# Side-chain substitutions in a minibinder against a bacterial Rpn family nuclease

The target is a bacterial Rpn family recombination-promoting nuclease/putative transposase, or possibly one domain of it: MANKTNTIQELNLADSFLFGKVMRDTEICRMVLEKILNVPIKKAEFPVTKKFTDIAPDSGDIRLDACINDEQETIYSVEMLCCKDEELLKKARYFQCNIDSDIILSGKRCTKLKKSYIIFICTFDPFSDGRHIYTFENRCLEDLSLTLGDETTEIFLSTKGKKDDVDDEIKDFLAYIENSTDACAQQTSSQLVKAIHKRVTEIKLDKDMEPQYMNLSQMQGGI

The starting design is a 63-residue minibinder: MSKKLQKFFYKLLYYLYMGRVDTKEAVIIAKEYFEENNVPLSERKEFEKLMKKNGFSKFSLDQ

The site has two hydrophobic patches. Target Phe52 and Ile55 form one, met by binder Phe8, Lys11, Leu12, Tyr15 and Ile29. Target Leu216 and Met219 form the other, met by binder Leu13, Tyr14, Tyr17 and Met18. Polar contacts accompany them: target Lys21 and Arg24 engage the binder around its first loop, while target Asp208, Gln212 and Asn215 receive binder residues 54 to 57.

Every structure and every effect on binding here is a computed prediction, not a measurement. Each trial changes the current lead, meaning the best design so far, and is judged against it.

## Trial 1: Tyr15→Thr

Binder Tyr15, in helix 1, lies against target Phe52 and Ile55. The predicted outcome of Tyr15→Thr for engagement of the target is essentially no change, so the starting design remains the current lead. Threonine only grazes Phe52, and binder Arg20 is no longer close to the like-charged target Arg63. Either the ring contributes little, or reduced repulsion offsets its loss.

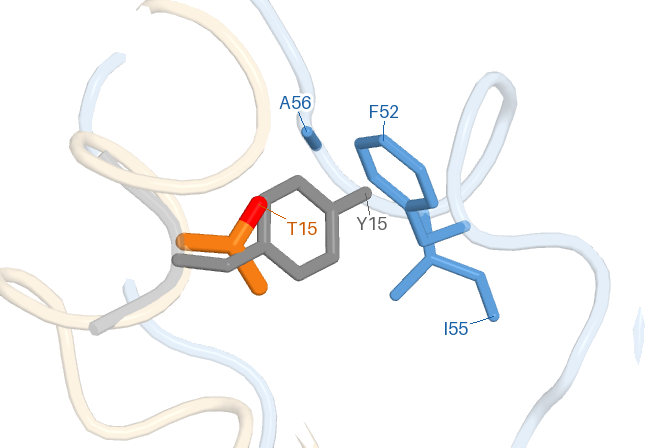
Tyr15→Thr beside target Phe52, Ile55 and Ala56, with the old side chain in gray, the new one in orange and target residues in blue. In every panel, a dashed line is a polar contact in that particular model; some don't hold up in repeat predictions, and the text doesn't count them.

## Trial 2: Tyr17→His

Near the end of helix 1, binder Tyr17 spreads across target Gln212, Asn215, Leu216 and Met219. Modelled binding by the histidine variant trails that of the current lead, and tyrosine stays. Histidine still touches Gln212 and Leu216 and hydrogen-bonds to the Gln212 backbone, but it misses Asn215 and Met219. The smaller footprint may cost something when no other residue makes up the packing.

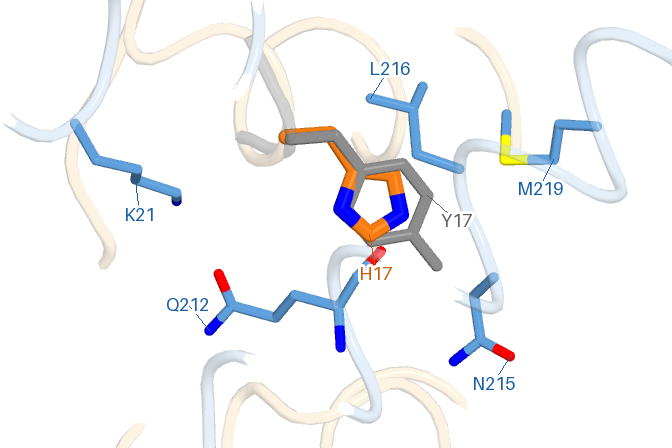
Tyr17→His with target Lys21, Gln212, Asn215, Leu216 and Met219.

## Trial 3: Asn54→Ser

Binder Asn54, in helix 3, hydrogen-bonds to target Asn215. For Asn54→Ser, the computed binding call is about level with the current lead, which is retained. The shorter serine loses the bond and merely brushes target Gln212 and Asn215, while binder Arg20 again parts from target Arg63. The bond is probably worth little, as is common when water can satisfy the same groups.

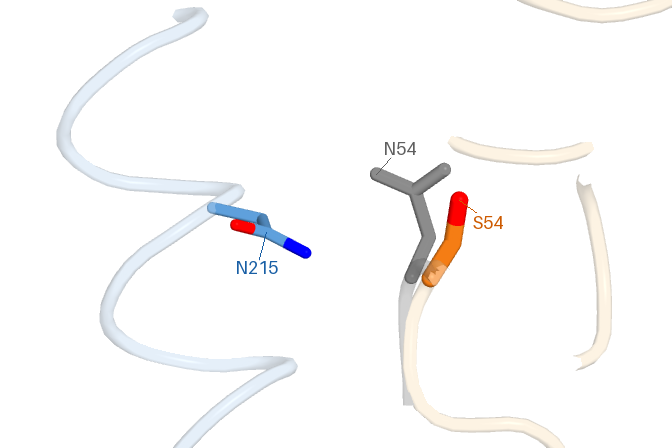
Asn54→Ser next to target Asn215.

## Trial 4: Lys11→Asp

Binder Lys11, in helix 1, rests on target Phe52 and Ile55 and hydrogen-bonds to their backbones. Lys11→Asp is worth a look, because it reverses a charge yet hardly moves predicted binding. Aspartate keeps only the Phe52 packing, and binder Arg20 moves clear of target Arg63. The lysine's bonds appear dispensable in this design, but with nothing gained, lysine stays.

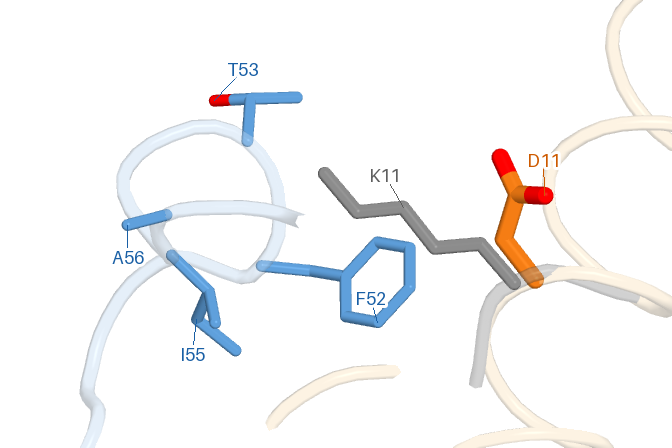
Lys11→Asp with target Phe52, Thr53, Ile55 and Ala56.

## Trial 5: Asn54→Gln

This substitution adds a methylene to binder Asn54, the hydrogen-bond partner of target Asn215. In the mutant, expected binding is preserved, and the current lead stands. Glutamine makes the same bond from a longer arm. Since keeping the bond and losing it with serine come out alike, this position seems permissive.

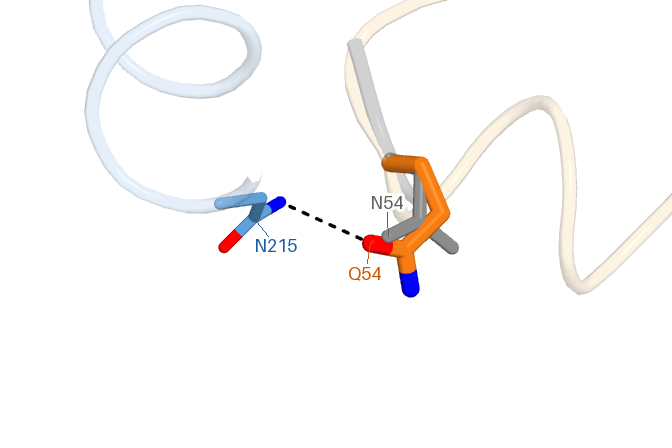
Asn54→Gln next to target Asn215.

## Trial 6: Lys11→His

Here an imidazole replaces binder Lys11, which packs against target Phe52 and Ile55 and bonds to their backbones. The computed result is no real change in binding, and histidine is not adopted. It touches target Phe52 and Pro57 and keeps the bond to the Ile55 backbone. Binder Phe8 also picks up target Thr53, and binder Arg20 leaves target Arg63. With lysine, aspartate and histidine all comparable, the target appears indifferent to charge here.

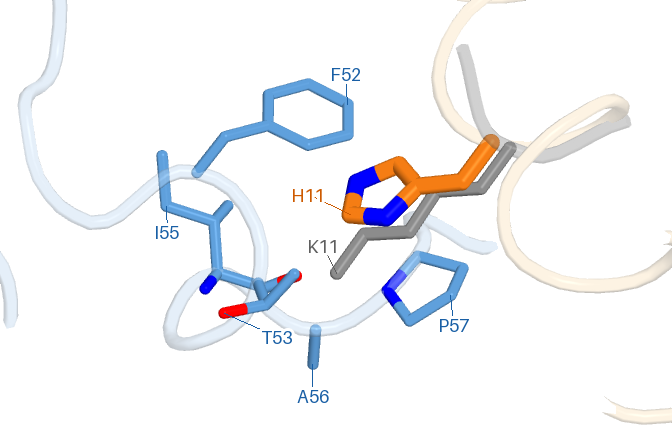
Lys11→His with target Phe52, Thr53, Ile55, Ala56 and Pro57.

## Trial 7: Glu25→Gln

Binder Glu25, in helix 2, forms a salt bridge with target Arg24. Predicted binding by the glutamine variant surpasses that of the current lead, so Gln25 is carried forward. The bridge is gone, the amide lightly touches target Pro47 and Val48, and binder Tyr17 gains a hydrogen bond to target Asn215. A neutral amide may be cheaper to desolvate beside those nonpolar residues, especially as binder Asp22 already supplies a countercharge for Arg24.

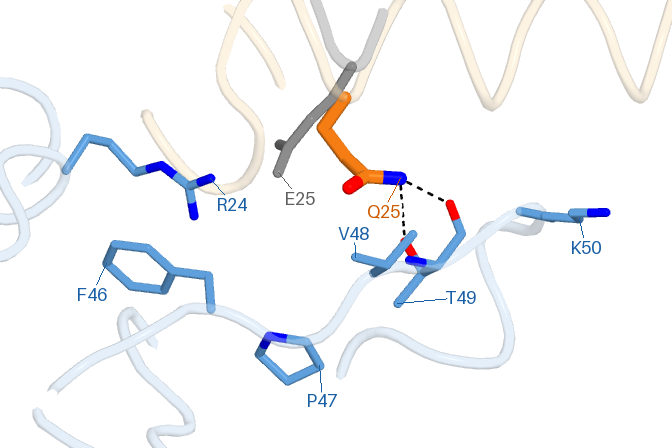
Glu25→Gln with target Arg24 and the stretch from Phe46 to Lys50.

## Trial 8: Met18→Leu

Binder Met18 closes helix 1 and leans on target Leu216. For Met18→Leu, the call is weaker predicted binding than the current lead, and methionine is kept. Leucine still reaches Leu216, but binder Ser57 loses its backbone hydrogen bond to target Asp208. The branched side chain may fit less readily than flexible methionine, disturbing the interface elsewhere.

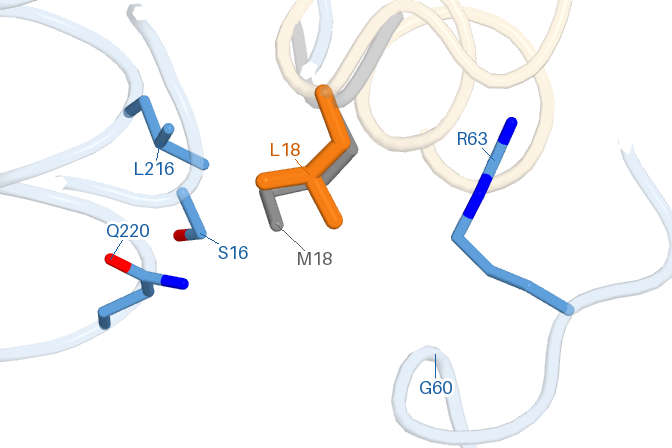
Met18→Leu among target Ser16, Gly60, Arg63, Leu216 and Gln220.

## Trial 9: Gln6→Glu

Binder Gln6, early in helix 1, has no persistent contact with the target. Adding a charge here through Gln6→Glu leaves modelled binding about where it was, and the current lead is unchanged. Glutamate finds no lasting partner either, which probably explains the indifference.

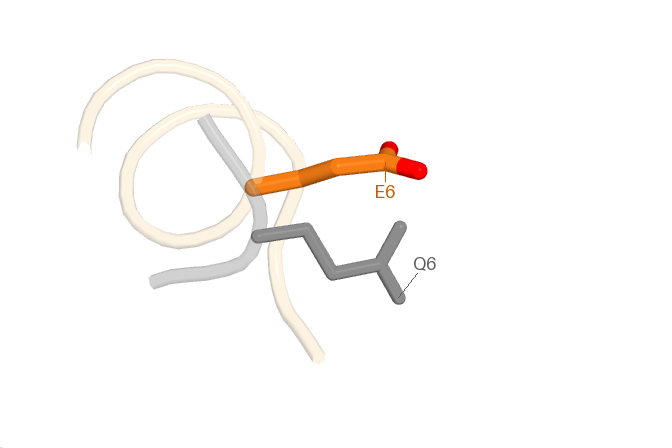
Gln6→Glu, with no target residue near enough to be drawn.

## Trial 10: Tyr14→Asn

Binder Tyr14, in helix 1, covers target Leu216 and Met219. In the asparagine mutant, predicted binding is diminished, so tyrosine stays. Asparagine scarcely reaches either residue, although binder Met18 gains contact with target Ser16. A short polar amide is likely a poor replacement for a broad ring on this hydrophobic surface.

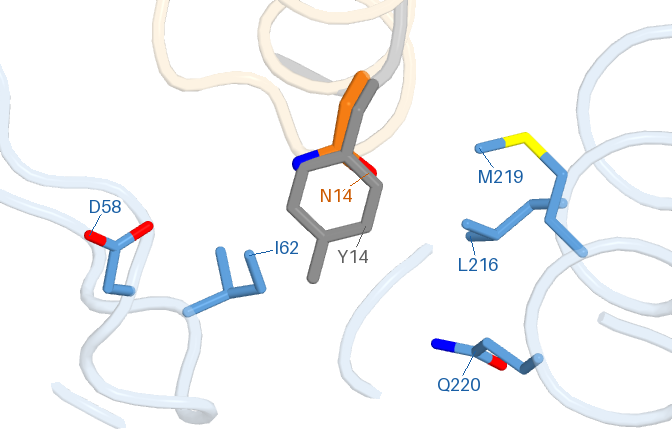
Tyr14→Asn with target Asp58, Ile62, Leu216, Met219 and Gln220.

## Trial 11: Ser57→Arg

Binder Ser57, in the loop after helix 3, hydrogen-bonds to target Asp208 through both backbone and hydroxyl. The predicted outcome of Ser57→Arg for engagement of the target is a loss, and serine is retained. Arginine trades those bonds for a salt bridge to Asp208. Binder Asn54 also lets go of target Asn215, while binder Met18 gains target Ser16. A long, flexible ion pair probably fixes the loop less well than serine's close grip.

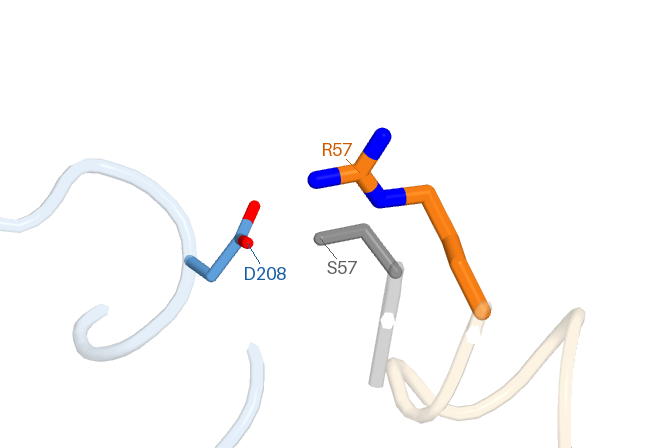
Ser57→Arg beside target Asp208.

## Trial 12: Tyr17→Gln

Binder Tyr17 now hydrogen-bonds to target Asn215, besides packing against it and against Gln212, Leu216 and Met219. Computed binding by the glutamine variant resembles that of the current lead, which keeps its place. Glutamine bonds to the Gln212 backbone and touches Leu216. Binder Tyr10 takes over target Met219 from binder Tyr14, and binder Met18 meets target Ser16.

A ring is therefore apparently not essential at position 17. Histidine makes similar contacts yet fares worse, so the repacking by neighbours may compensate here, though the two trials also start from different leads.

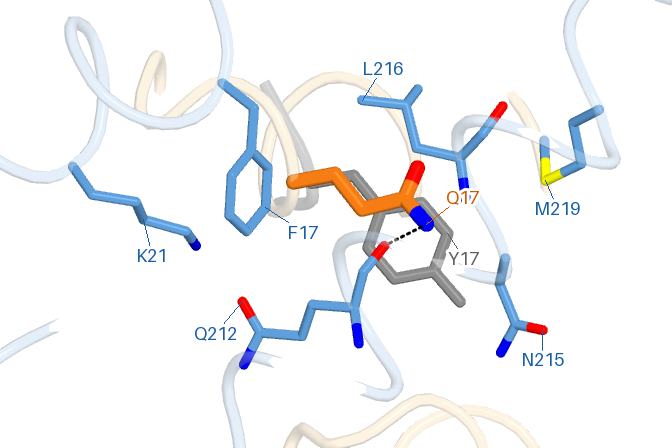
Tyr17→Gln with target Phe17, Lys21, Gln212, Asn215, Leu216 and Met219.

## Trial 13: Val21→Glu

Binder Val21, in the loop between helices 1 and 2, makes only glancing contact with target Arg24. For Val21→Glu, the computed call is weakened binding, and valine stays. The binder shifts on the target, leaving glutamate just brushing target Gln212. Binder Tyr14 and Tyr17 lose target Met219, and the backbone of binder Leu16 loses target Lys21. Instead, binder Phe9 meets Met219 and binder Tyr10 meets target Leu216 and Gln220. Valine may support the loop's shape in a way that a charged side chain cannot.

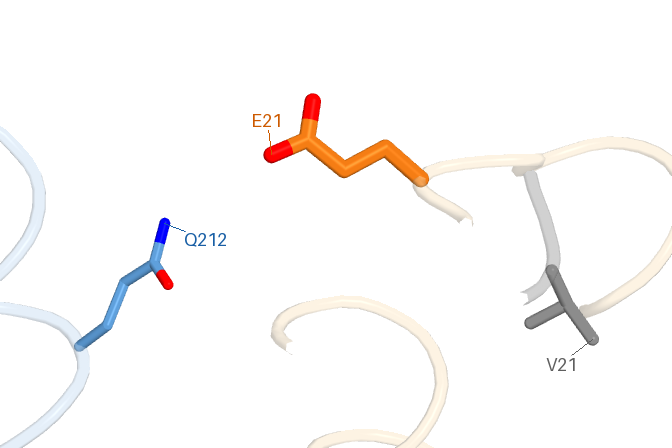
Val21→Glu near target Gln212, with the old binder laid onto the new pose.

## Trial 14: Phe56→Ile

Binder Phe56, in the loop after helix 3, sits against target Gln212. Phe56→Ile merits a look, because it improves predicted binding, and it joins Gln25 in the current lead. Isoleucine keeps the Gln212 contact, and binder Ile28 gains one with target Lys50. A compact, β-branched residue may seat the loop better, but the local contacts do not explain the gain.

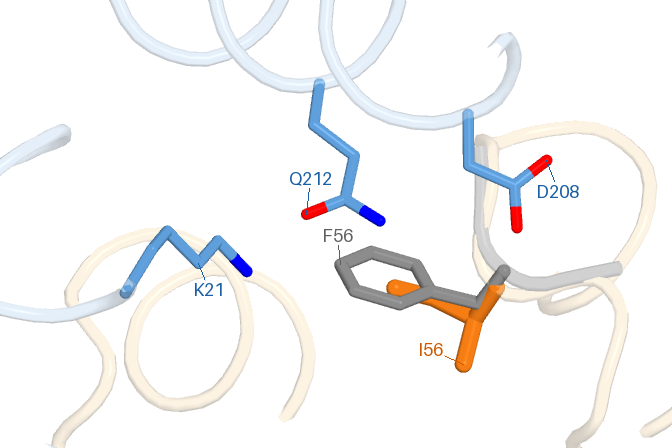
Phe56→Ile with target Lys21, Asp208 and Gln212.

## Trial 15: Gly55→Ala

In the same loop, binder Gly55 hydrogen-bonds through its backbone to target Gln212. In the alanine mutant, expected binding is enhanced, and Ala55 is carried forward. The bond survives, and alanine adds packing against target Asp208 and Pro211. The methyl group plausibly fills a small gap while stiffening the loop.

Wider adjustments may also matter. Binder Lys11 recovers its Ile55 packing and its bonds to the target backbone at Phe52 and Ile55. Meanwhile, binder Gln25, Ile28 and Asn54 give up contacts with target Pro47, Lys50 and Asn215, respectively.

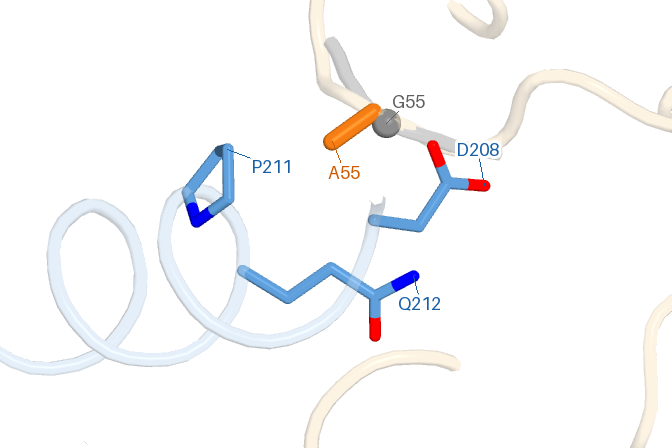
Gly55→Ala with target Asp208, Pro211 and Gln212.

## Trial 16: Tyr14→Leu

Binder Tyr14 still lies on target Leu216 and Met219, and this substitution makes it aliphatic. The predicted outcome for engagement of the target is a large loss, so the current lead stands. Leucine contacts target Phe17, Ile62 and Leu216 in a shifted pose. Binder Lys7, Phe9 and Tyr10 gain target Ile223, Met219 and Leu216, respectively, but binder Lys11 loses target Phe52 and binder Leu16 loses its backbone bond to target Lys21. Taken with the asparagine result, this suggests that tyrosine's size and shape matter and that hydrophobicity alone is insufficient.

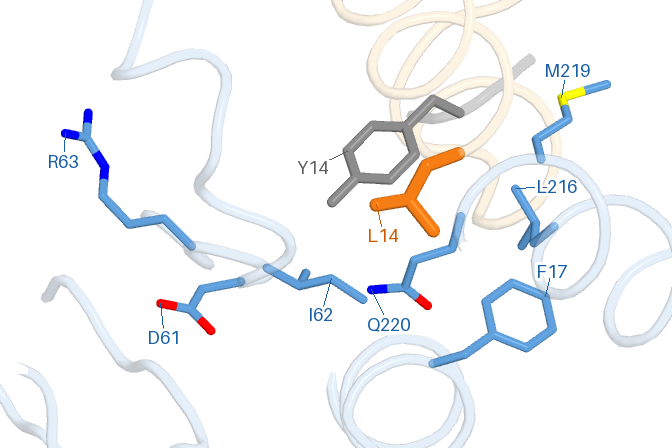
Tyr14→Leu among target Phe17, Asp61, Ile62, Arg63, Leu216, Met219 and Gln220.

## The design with Glu25→Gln/Gly55→Ala/Phe56→Ile

The best design overall, predicted to bind far better than the start, is: MSKKLQKFFYKLLYYLYMGRVDTKQAVIIAKEYFEENNVPLSERKEFEKLMKKNAISKFSLDQ

Its interface is modelled with confidence. In this setting, binder Gln25 hydrogen-bonds to target Arg24 and the Phe46 backbone, and it shares target Val48 with binder Ile29.

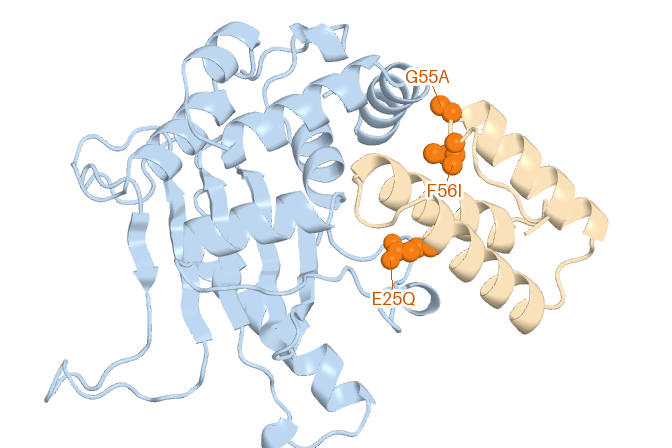
The whole final complex, with the target in pale blue, the binder in pale orange and the side chains of Glu25→Gln/Gly55→Ala/Phe56→Ile as orange spheres.

## What this target wants from a binder

The predictions favor a helix that covers target Leu216 and Met219, with tyrosine at binder position 14 and flexible methionine at 18. Position 17 accepts tyrosine or glutamine but does less well with histidine. Binder Phe8, Leu12 and Ile29 cover target Phe52, though they are not varied here, and positions 11 and 15 on that side each tolerate quite different residues.

Around these patches, the predictions favor neutral glutamine at binder position 25, and a compact Ala55, Ile56 and Ser57 segment against target Asp208, Pro211 and Gln212. They disfavor asparagine and especially leucine at 14, leucine at 18, glutamate at 21 and arginine at 57. A salt bridge is not in itself a reason to choose a residue: at both 25 and 57, the neutral side chain gives better predicted binding than the one that pairs with the target's charge.